Designing a minibinder against a bacterial nucleotidyl transferase domain

A leucine stands at the start of a helix on this target, offering both a greasy side chain and a backbone that can form hydrogen bonds. The target is a bacterial polymerase nucleotidyl transferase domain-containing protein, and the binder is a helical miniprotein of 93 residues.

Target sequence: MAQEAGTTPTLAVVLGRLRAHAGELRARGIASLSVFGSVARGDARPGSDVDLLADLDPAAHLSLVGLSSLRAELSDLLGAPADLVERGALRPGVREAAEREAVRAW

Starting binder: SSARERQKAAFEDRARRYGSSENPGEKYFRLLDILMSRFRTALRIYEEPPSREDLEDVLEALEEMRRRQGGKSPKFRRKVEELMEEVREALRQ

Modelled complex:
Amino acid sequence: MAQEAGTTPTLAVVLGRLRAHAGELRARGIASLSVFGSVARGDARPGSDVDLLADLDPAAHLSLVGLSSLRAELSDLLGAPADLVERGALRPGVREAAEREAVRAW
Amino acid sequence: SSARERQKAAFEDRARRYGSSENPGEKYFRLLDILMSRFRTALRIYEEPPSREDLEDVLEALEEMRRRQGGKSPKFRRKVEELMEEVREALRQ
Repeated sequence: MAQEAGTTPTLAVVLGRLRAHAGELRARGIASLSVFGSVARGDARPGSDVDLLADLDPAAHLSLVGLSSLRAELSDLLGAPADLVERGALRPGVREAAEREAVRAW
Repeated sequence: SSARERQKAAFEDRARRYGSSENPGEKYFRLLDILMSRFRTALRIYEEPPSREDLEDVLEALEEMRRRQGGKSPKFRRKVEELMEEVREALRQ
């Protein structure tokens, strides 16, 4: 059930906001970050999640709770629900599909 | 470890801030959904289900949310307790 009143941001806006916070997000353990899904394809609709693909630094020891906090923070930052997935944890088919359309923030 | 404790503290701080807003229900319930989503979608999207340690951390986070906000909203308390039982069942597997 969508709860936001505005439109999902465009790819350019998403990348700009992610890059503006890159230092902080890298320090939290996000070694690389890309946008995929409907925002990356340019066909997002109101209420669409912003799909994010990440490589996580194992030295950050990110737990599931830590990742949940990151997703909440990213949602606030982007003004839309964010769905952060770790590339290495995905099933191969899901990973390949995401990688095919991914656009790197860093 | 201290990284895991810092991560739990950060989650709890966000939950406190959401619970203190003028319209806490939507953001607060969304935070529950975020917490549970990795657990619920694991086999369709992810190679492995959450670890036992991750499930224990989630249960602790849910217990803290219930403690802080459960007395203020019976609907929230019932939802959190329902989710806690879901996690406990997963821990028995």

All structures and outcomes here are computed by a predictive model rather than measured. That leucine is target L64, and its helix continues through R71 to D76. The binder's first two helices lie against this helix, its third meets L64, and the end of its second helix and the following loop run along target A89 to R91. Each step changes the incumbent, the best design so far, which is initially the starting binder.

We begin with L31→F in the binder's second helix, where the leucine only grazes target A72. Compared with the incumbent, it is predicted to reduce affinity. The ring does settle against A72, but the hydrogen bonds from binder Y18 to target D76 and from the binder L43 backbone to target R91 disappear. The added bulk may shift the fit, at a cost that new contacts elsewhere do not repay.

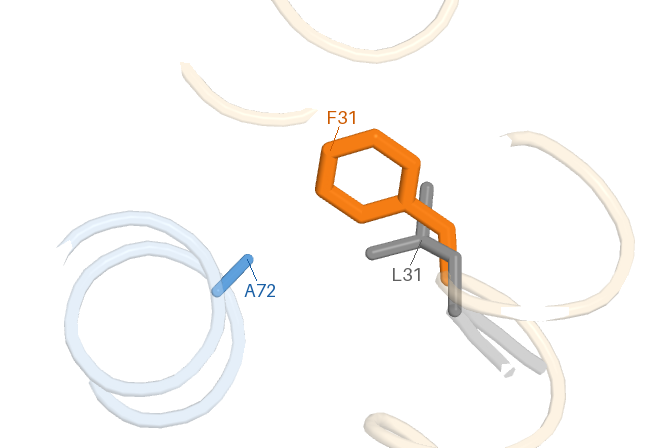
L31→F beside target A72, with the old side chain gray, the new one orange and target residues blue. In every panel, a dashed line is a polar contact in that particular model; the text counts only contacts that most of the models share.

I45→D alters the end of the second helix, where the isoleucine pairs backbone to backbone with target R91. It leaves a weaker predicted binder. The pairing survives and the aspartate touches target V94, while binder Y18 again loses D76. A charge probably suits the neighborhood of a valine less well than a hydrocarbon does.

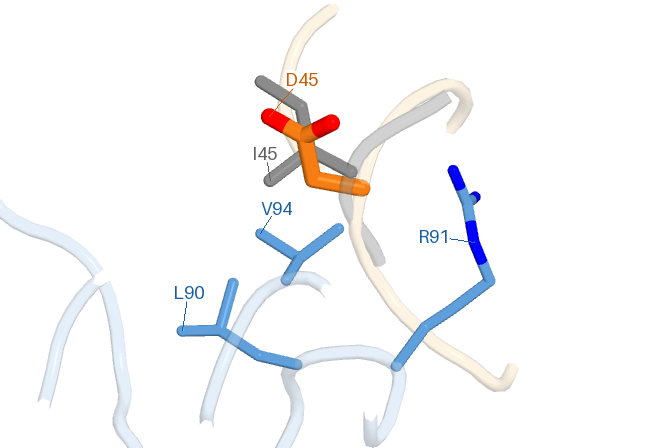
I45→D with target L90, R91 and V94.

Binder D54, in the third helix, rests on target L64 and hydrogen-bonds to its backbone. With D54→W in place, predicted binding falls steeply. The model finds no reliable arrangement for the complex, so there are no new contacts to read. A carboxylate suits the exposed backbone NH groups at the start of a helix, and tryptophan plausibly forfeits that match while crowding the site.

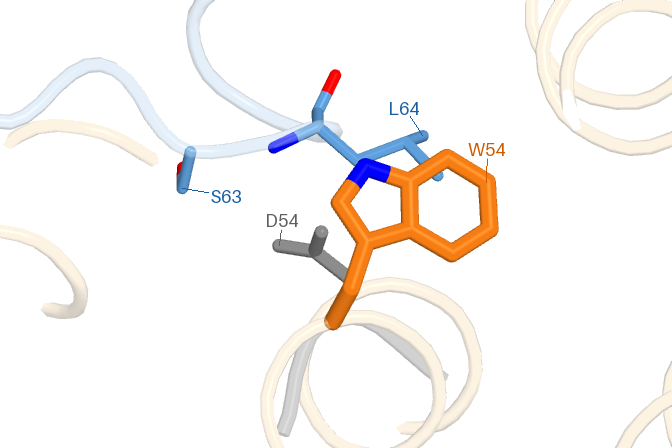
D54→W, laid onto the incumbent's pose, with target S63 and L64.

I34→L changes a second-helix residue that lies against target S68, R71 and A72. Predicted binding afterward is much weaker. Leucine keeps R71 and A72 but loses S68, and the binder's first helix gives up contacts with target S69, E73 and D76. These side chains are isomers, so shape is the likely issue: isoleucine branches nearer the backbone and seems to fit this surface more closely.

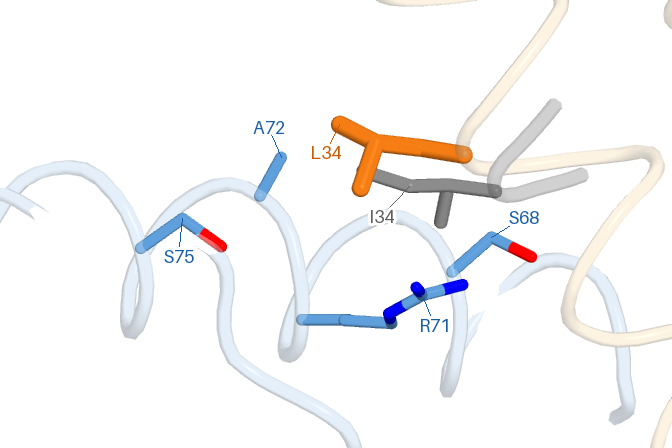
I34→L with target S68, R71, A72 and S75.

The next step is L43→F, at a second-helix position whose backbone hydrogen-bonds to target R91. It is classed as neutral for predicted affinity, and the incumbent stays. Phenylalanine keeps the same bond, as we might expect of a contact that does not use the side chain.

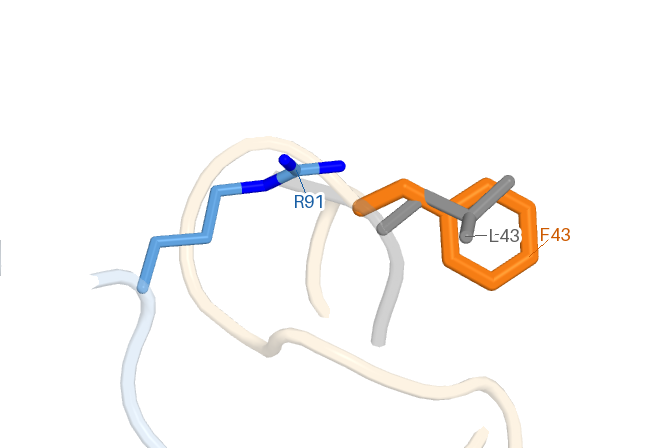
L43→F with target R91.

Consider D57→S in the third helix, where the aspartate just brushes target S63 and V65. It sharply worsens predicted binding, and the complex has no dependable pose. Such light contacts do not explain the loss, though the negative charge may help near the positive end of the target helix's dipole.

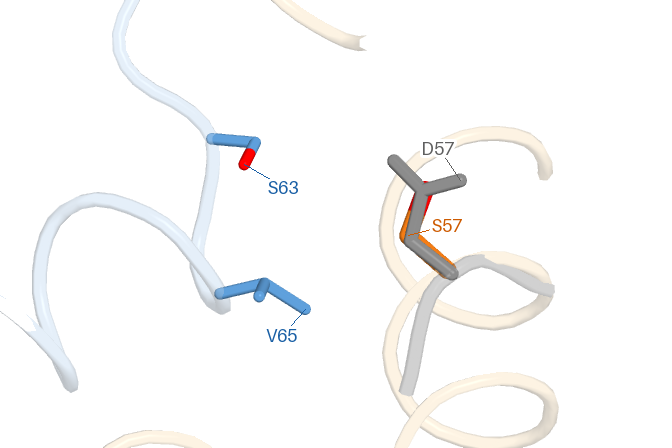
D57→S with target S63 and V65.

D54→F returns to the binder aspartate that meets the side chain and backbone of target L64. It is predicted to reduce affinity greatly, and the model cannot place the binder with confidence. Neither aromatic tried here can accept a hydrogen bond as aspartate does, but both are also larger, so we cannot separate lost polarity from crowding.

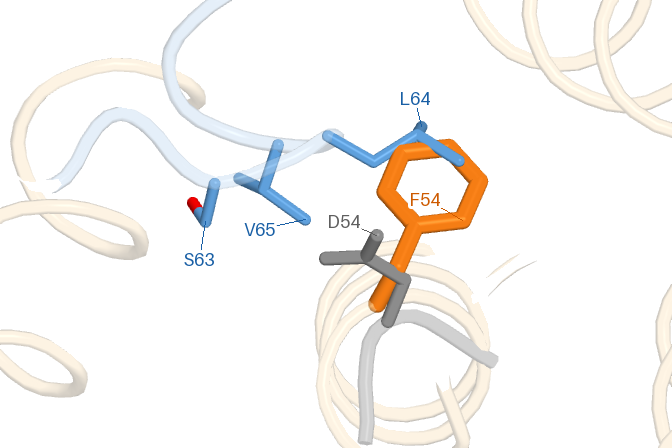
D54→F, laid onto the incumbent's pose, with target S63, L64 and V65.

R30→L replaces a second-helix arginine in only glancing contact with target Q3, S75 and P81. It leaves a far weaker predicted binder. The leucine finds no lasting partner, binder F11 loses target S69, and Y18 loses D76, although binder R38 and R44 gain contacts. The effect appears indirect, and the contacts do not account for its size.

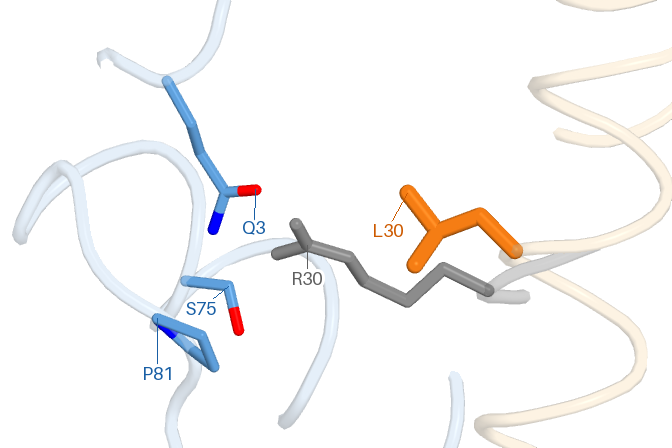
R30→L with target Q3, S75 and P81.

Binder E47, in the loop after the second helix, pairs its backbone with target A89 and leans on R91. With E47→Q in place, predicted binding stays about level, and the incumbent stands. Glutamine retains both interactions and adds hydrogen bonds to the backbone of target G88 and L90. The charge seems dispensable, and extra hydrogen bonds need not bring a net gain.

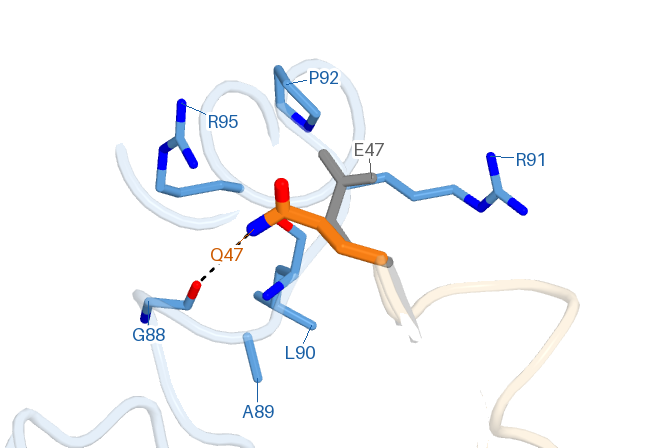
E47→Q with target G88, A89, L90, R91, P92 and R95.

A61→F enlarges a third-helix alanine that scarcely reaches target V65. Predicted binding after the change is weaker. The ring makes no consistent target contact, while binder Q7 loses its bond to the target A60 backbone, I34 loses R71 and Y18 loses D76. The bulk may disturb the binder's own helix packing.

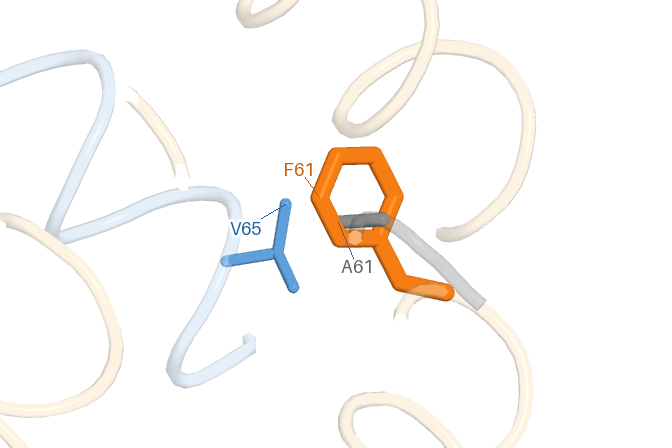
A61→F with target V65.

In the first helix, A10→S adds a hydroxyl to a residue that skims target S69. It is classed as reducing predicted affinity. Serine comes no closer to engaging S69, and the backbone contacts around target R91 reshuffle. The contacts offer no clear cause, though serine's lower preference for helices could contribute.

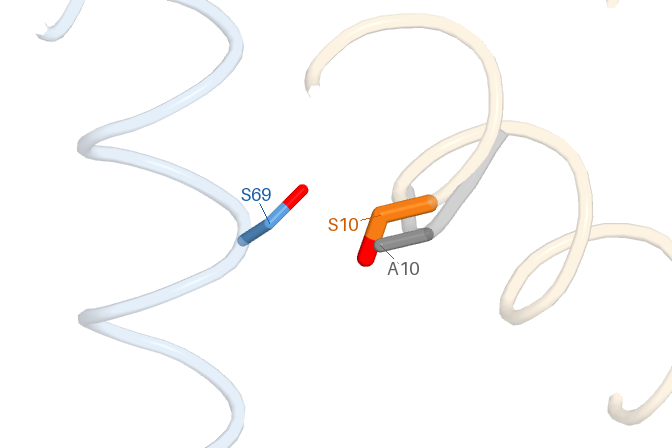
A10→S with target S69.

Consider Q7→N, also in the first helix. The glutamine hydrogen-bonds to the backbone of target A60, H61 and S63 and to the S63 side chain, and lies against L62 and G66. The change improves predicted binding and is carried into the new incumbent. Asparagine keeps the backbone bonds to H61 and S63 and nestles against L62, S63 and G66. Binder A3, A10 and Y18 gain contacts with target H61, S69 and D76, respectively. The shorter amide probably lets the whole helix sit closer, even with fewer hydrogen bonds of its own.

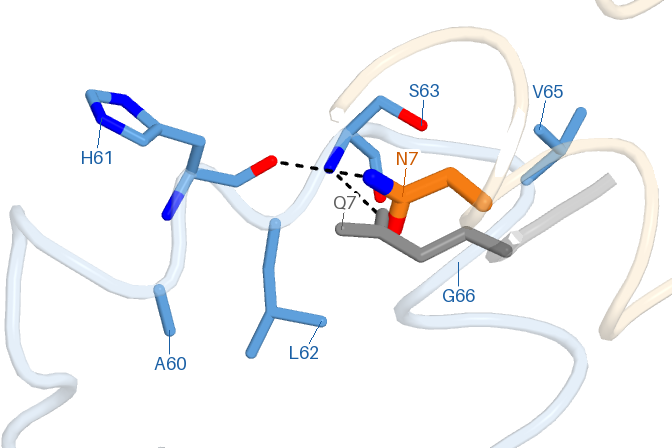
Q7→N with target A60, H61, L62, S63, V65 and G66.

L35→I alters a second-helix leucine at the fringe of target L64, V65 and S68. Compared with the incumbent, now carrying N7, it is predicted to reduce affinity severely. No trustworthy pose emerges. The contacts cannot say why, but branching near the backbone may upset packing between the binder's helices.

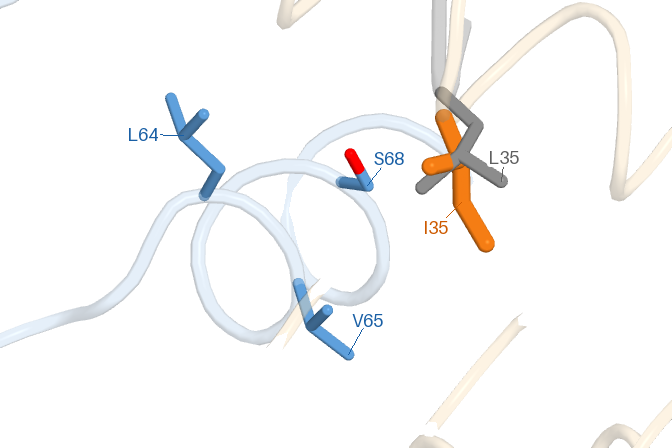
L35→I with target L64, V65 and S68.

L31→F is now tried alongside N7, the leucine still only grazing target A72. It leaves a much weaker predicted binder. The ring spreads over target S68, S69 and A72, but binder N7 loses its bonds to the H61 and S63 backbone, and A3 loses H61. In both backgrounds, then, the ring gains local contact while hydrogen bonds elsewhere vanish, which suggests that it acts as a wedge.

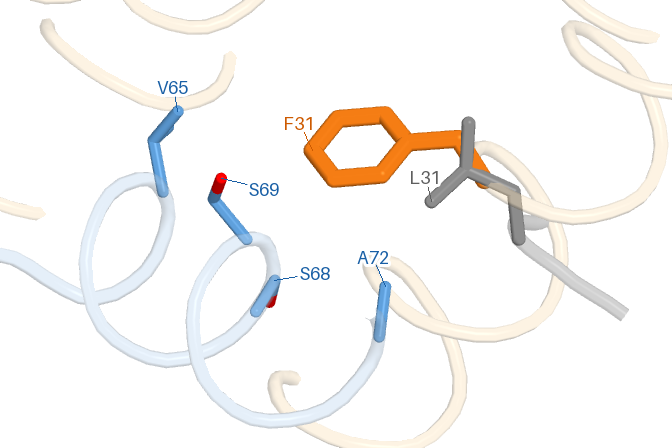
L31→F with target V65, S68, S69 and A72.

Binder R38, in the second helix, rests against target L64. With R38→T in place, predicted binding rises, and this design, which retains N7, becomes the incumbent. Threonine touches target L64, L67 and R71 and hydrogen-bonds to S68 and R71. Binder I45 and Y46 gain contacts with target L90 and V85, though binder K27 loses a salt bridge to D76. A methyl and a hydroxyl plausibly suit this mixed patch, and removing a positive charge near R71 may also help.

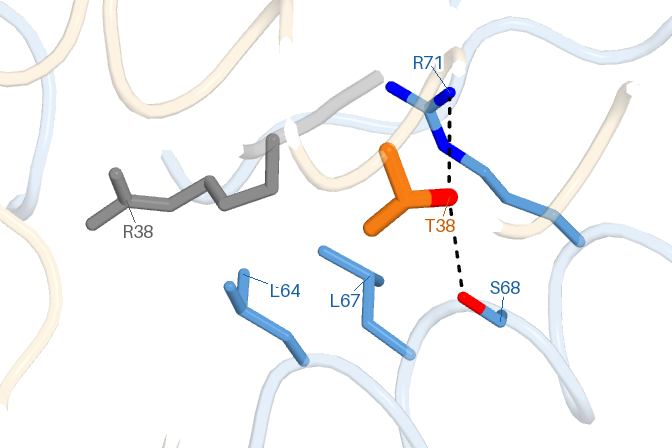
R38→T with target L64, L67, S68 and R71.

R30→F revisits the second-helix arginine, which in this incumbent has no persistent target contact. Predicted binding afterward is about the same, so the change is not kept. The ring rests on target S75, and the salt bridge from binder K27 to D76 returns. Arginine is apparently not essential here, but since leucine was tried in a different background, we cannot directly compare the two replacements.

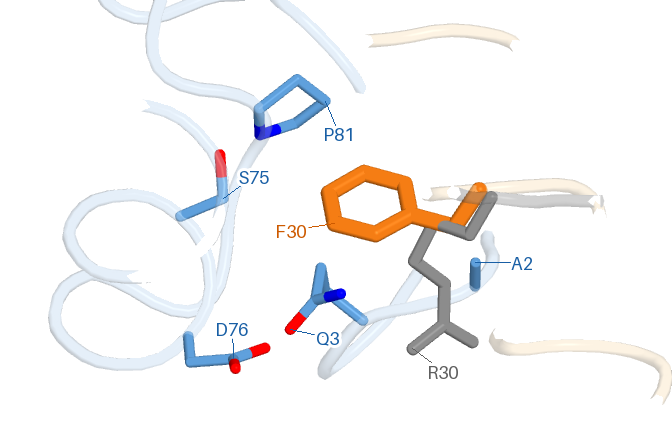
R30→F with target A2, Q3, S75, D76 and P81.

The best design overall is Q7→N/R38→T. It is predicted to bind far better than the start, and its interface is modelled with confidence.

Final binder: SSARERNKAAFEDRARRYGSSENPGEKYFRLLDILMSTFRTALRIYEEPPSREDLEDVLEALEEMRRRQGGKSPKFRRKVEELMEEVREALRQ

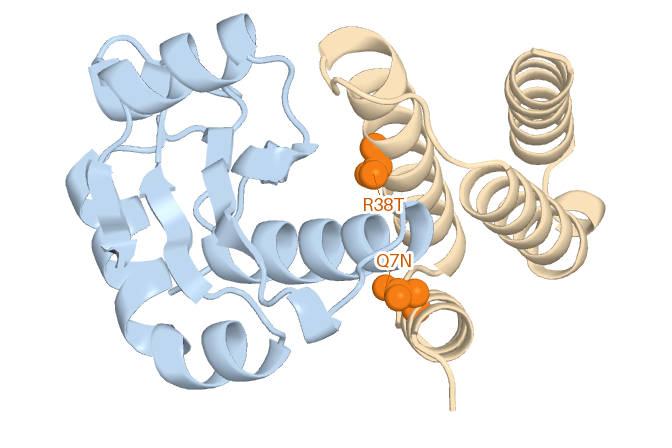
The final complex, with the target pale blue, the binder pale orange and the changed side chains as orange spheres.

The predictions favor compact side chains matched to the target's main helix and the loop before it. Binder position 7 does best with a short amide facing the backbone of target H61 and S63, position 34 with isoleucine against S68, R71 and A72, and position 38 with threonine between L64, L67, S68 and R71. Around target L64 and V65, the predictions favor aspartates at binder positions 54 and 57. At the helix's other end, binder R14 and Y18 supply polar partners for target D76, and the Y18 bond is lost in several variants predicted to be weaker.

Along target A89 to R91, the binder relies largely on backbone hydrogen bonds, with room for variation at positions 43 and 47 but a preference for isoleucine over aspartate at 45. The predictions argue against aromatic rings at binder positions 31, 54 and 61, serine at 10 or 57, and exchanging leucine and isoleucine at 34 or 35. Even residues that hardly reach the target deserve care, since changing them can unsettle the whole modelled interface.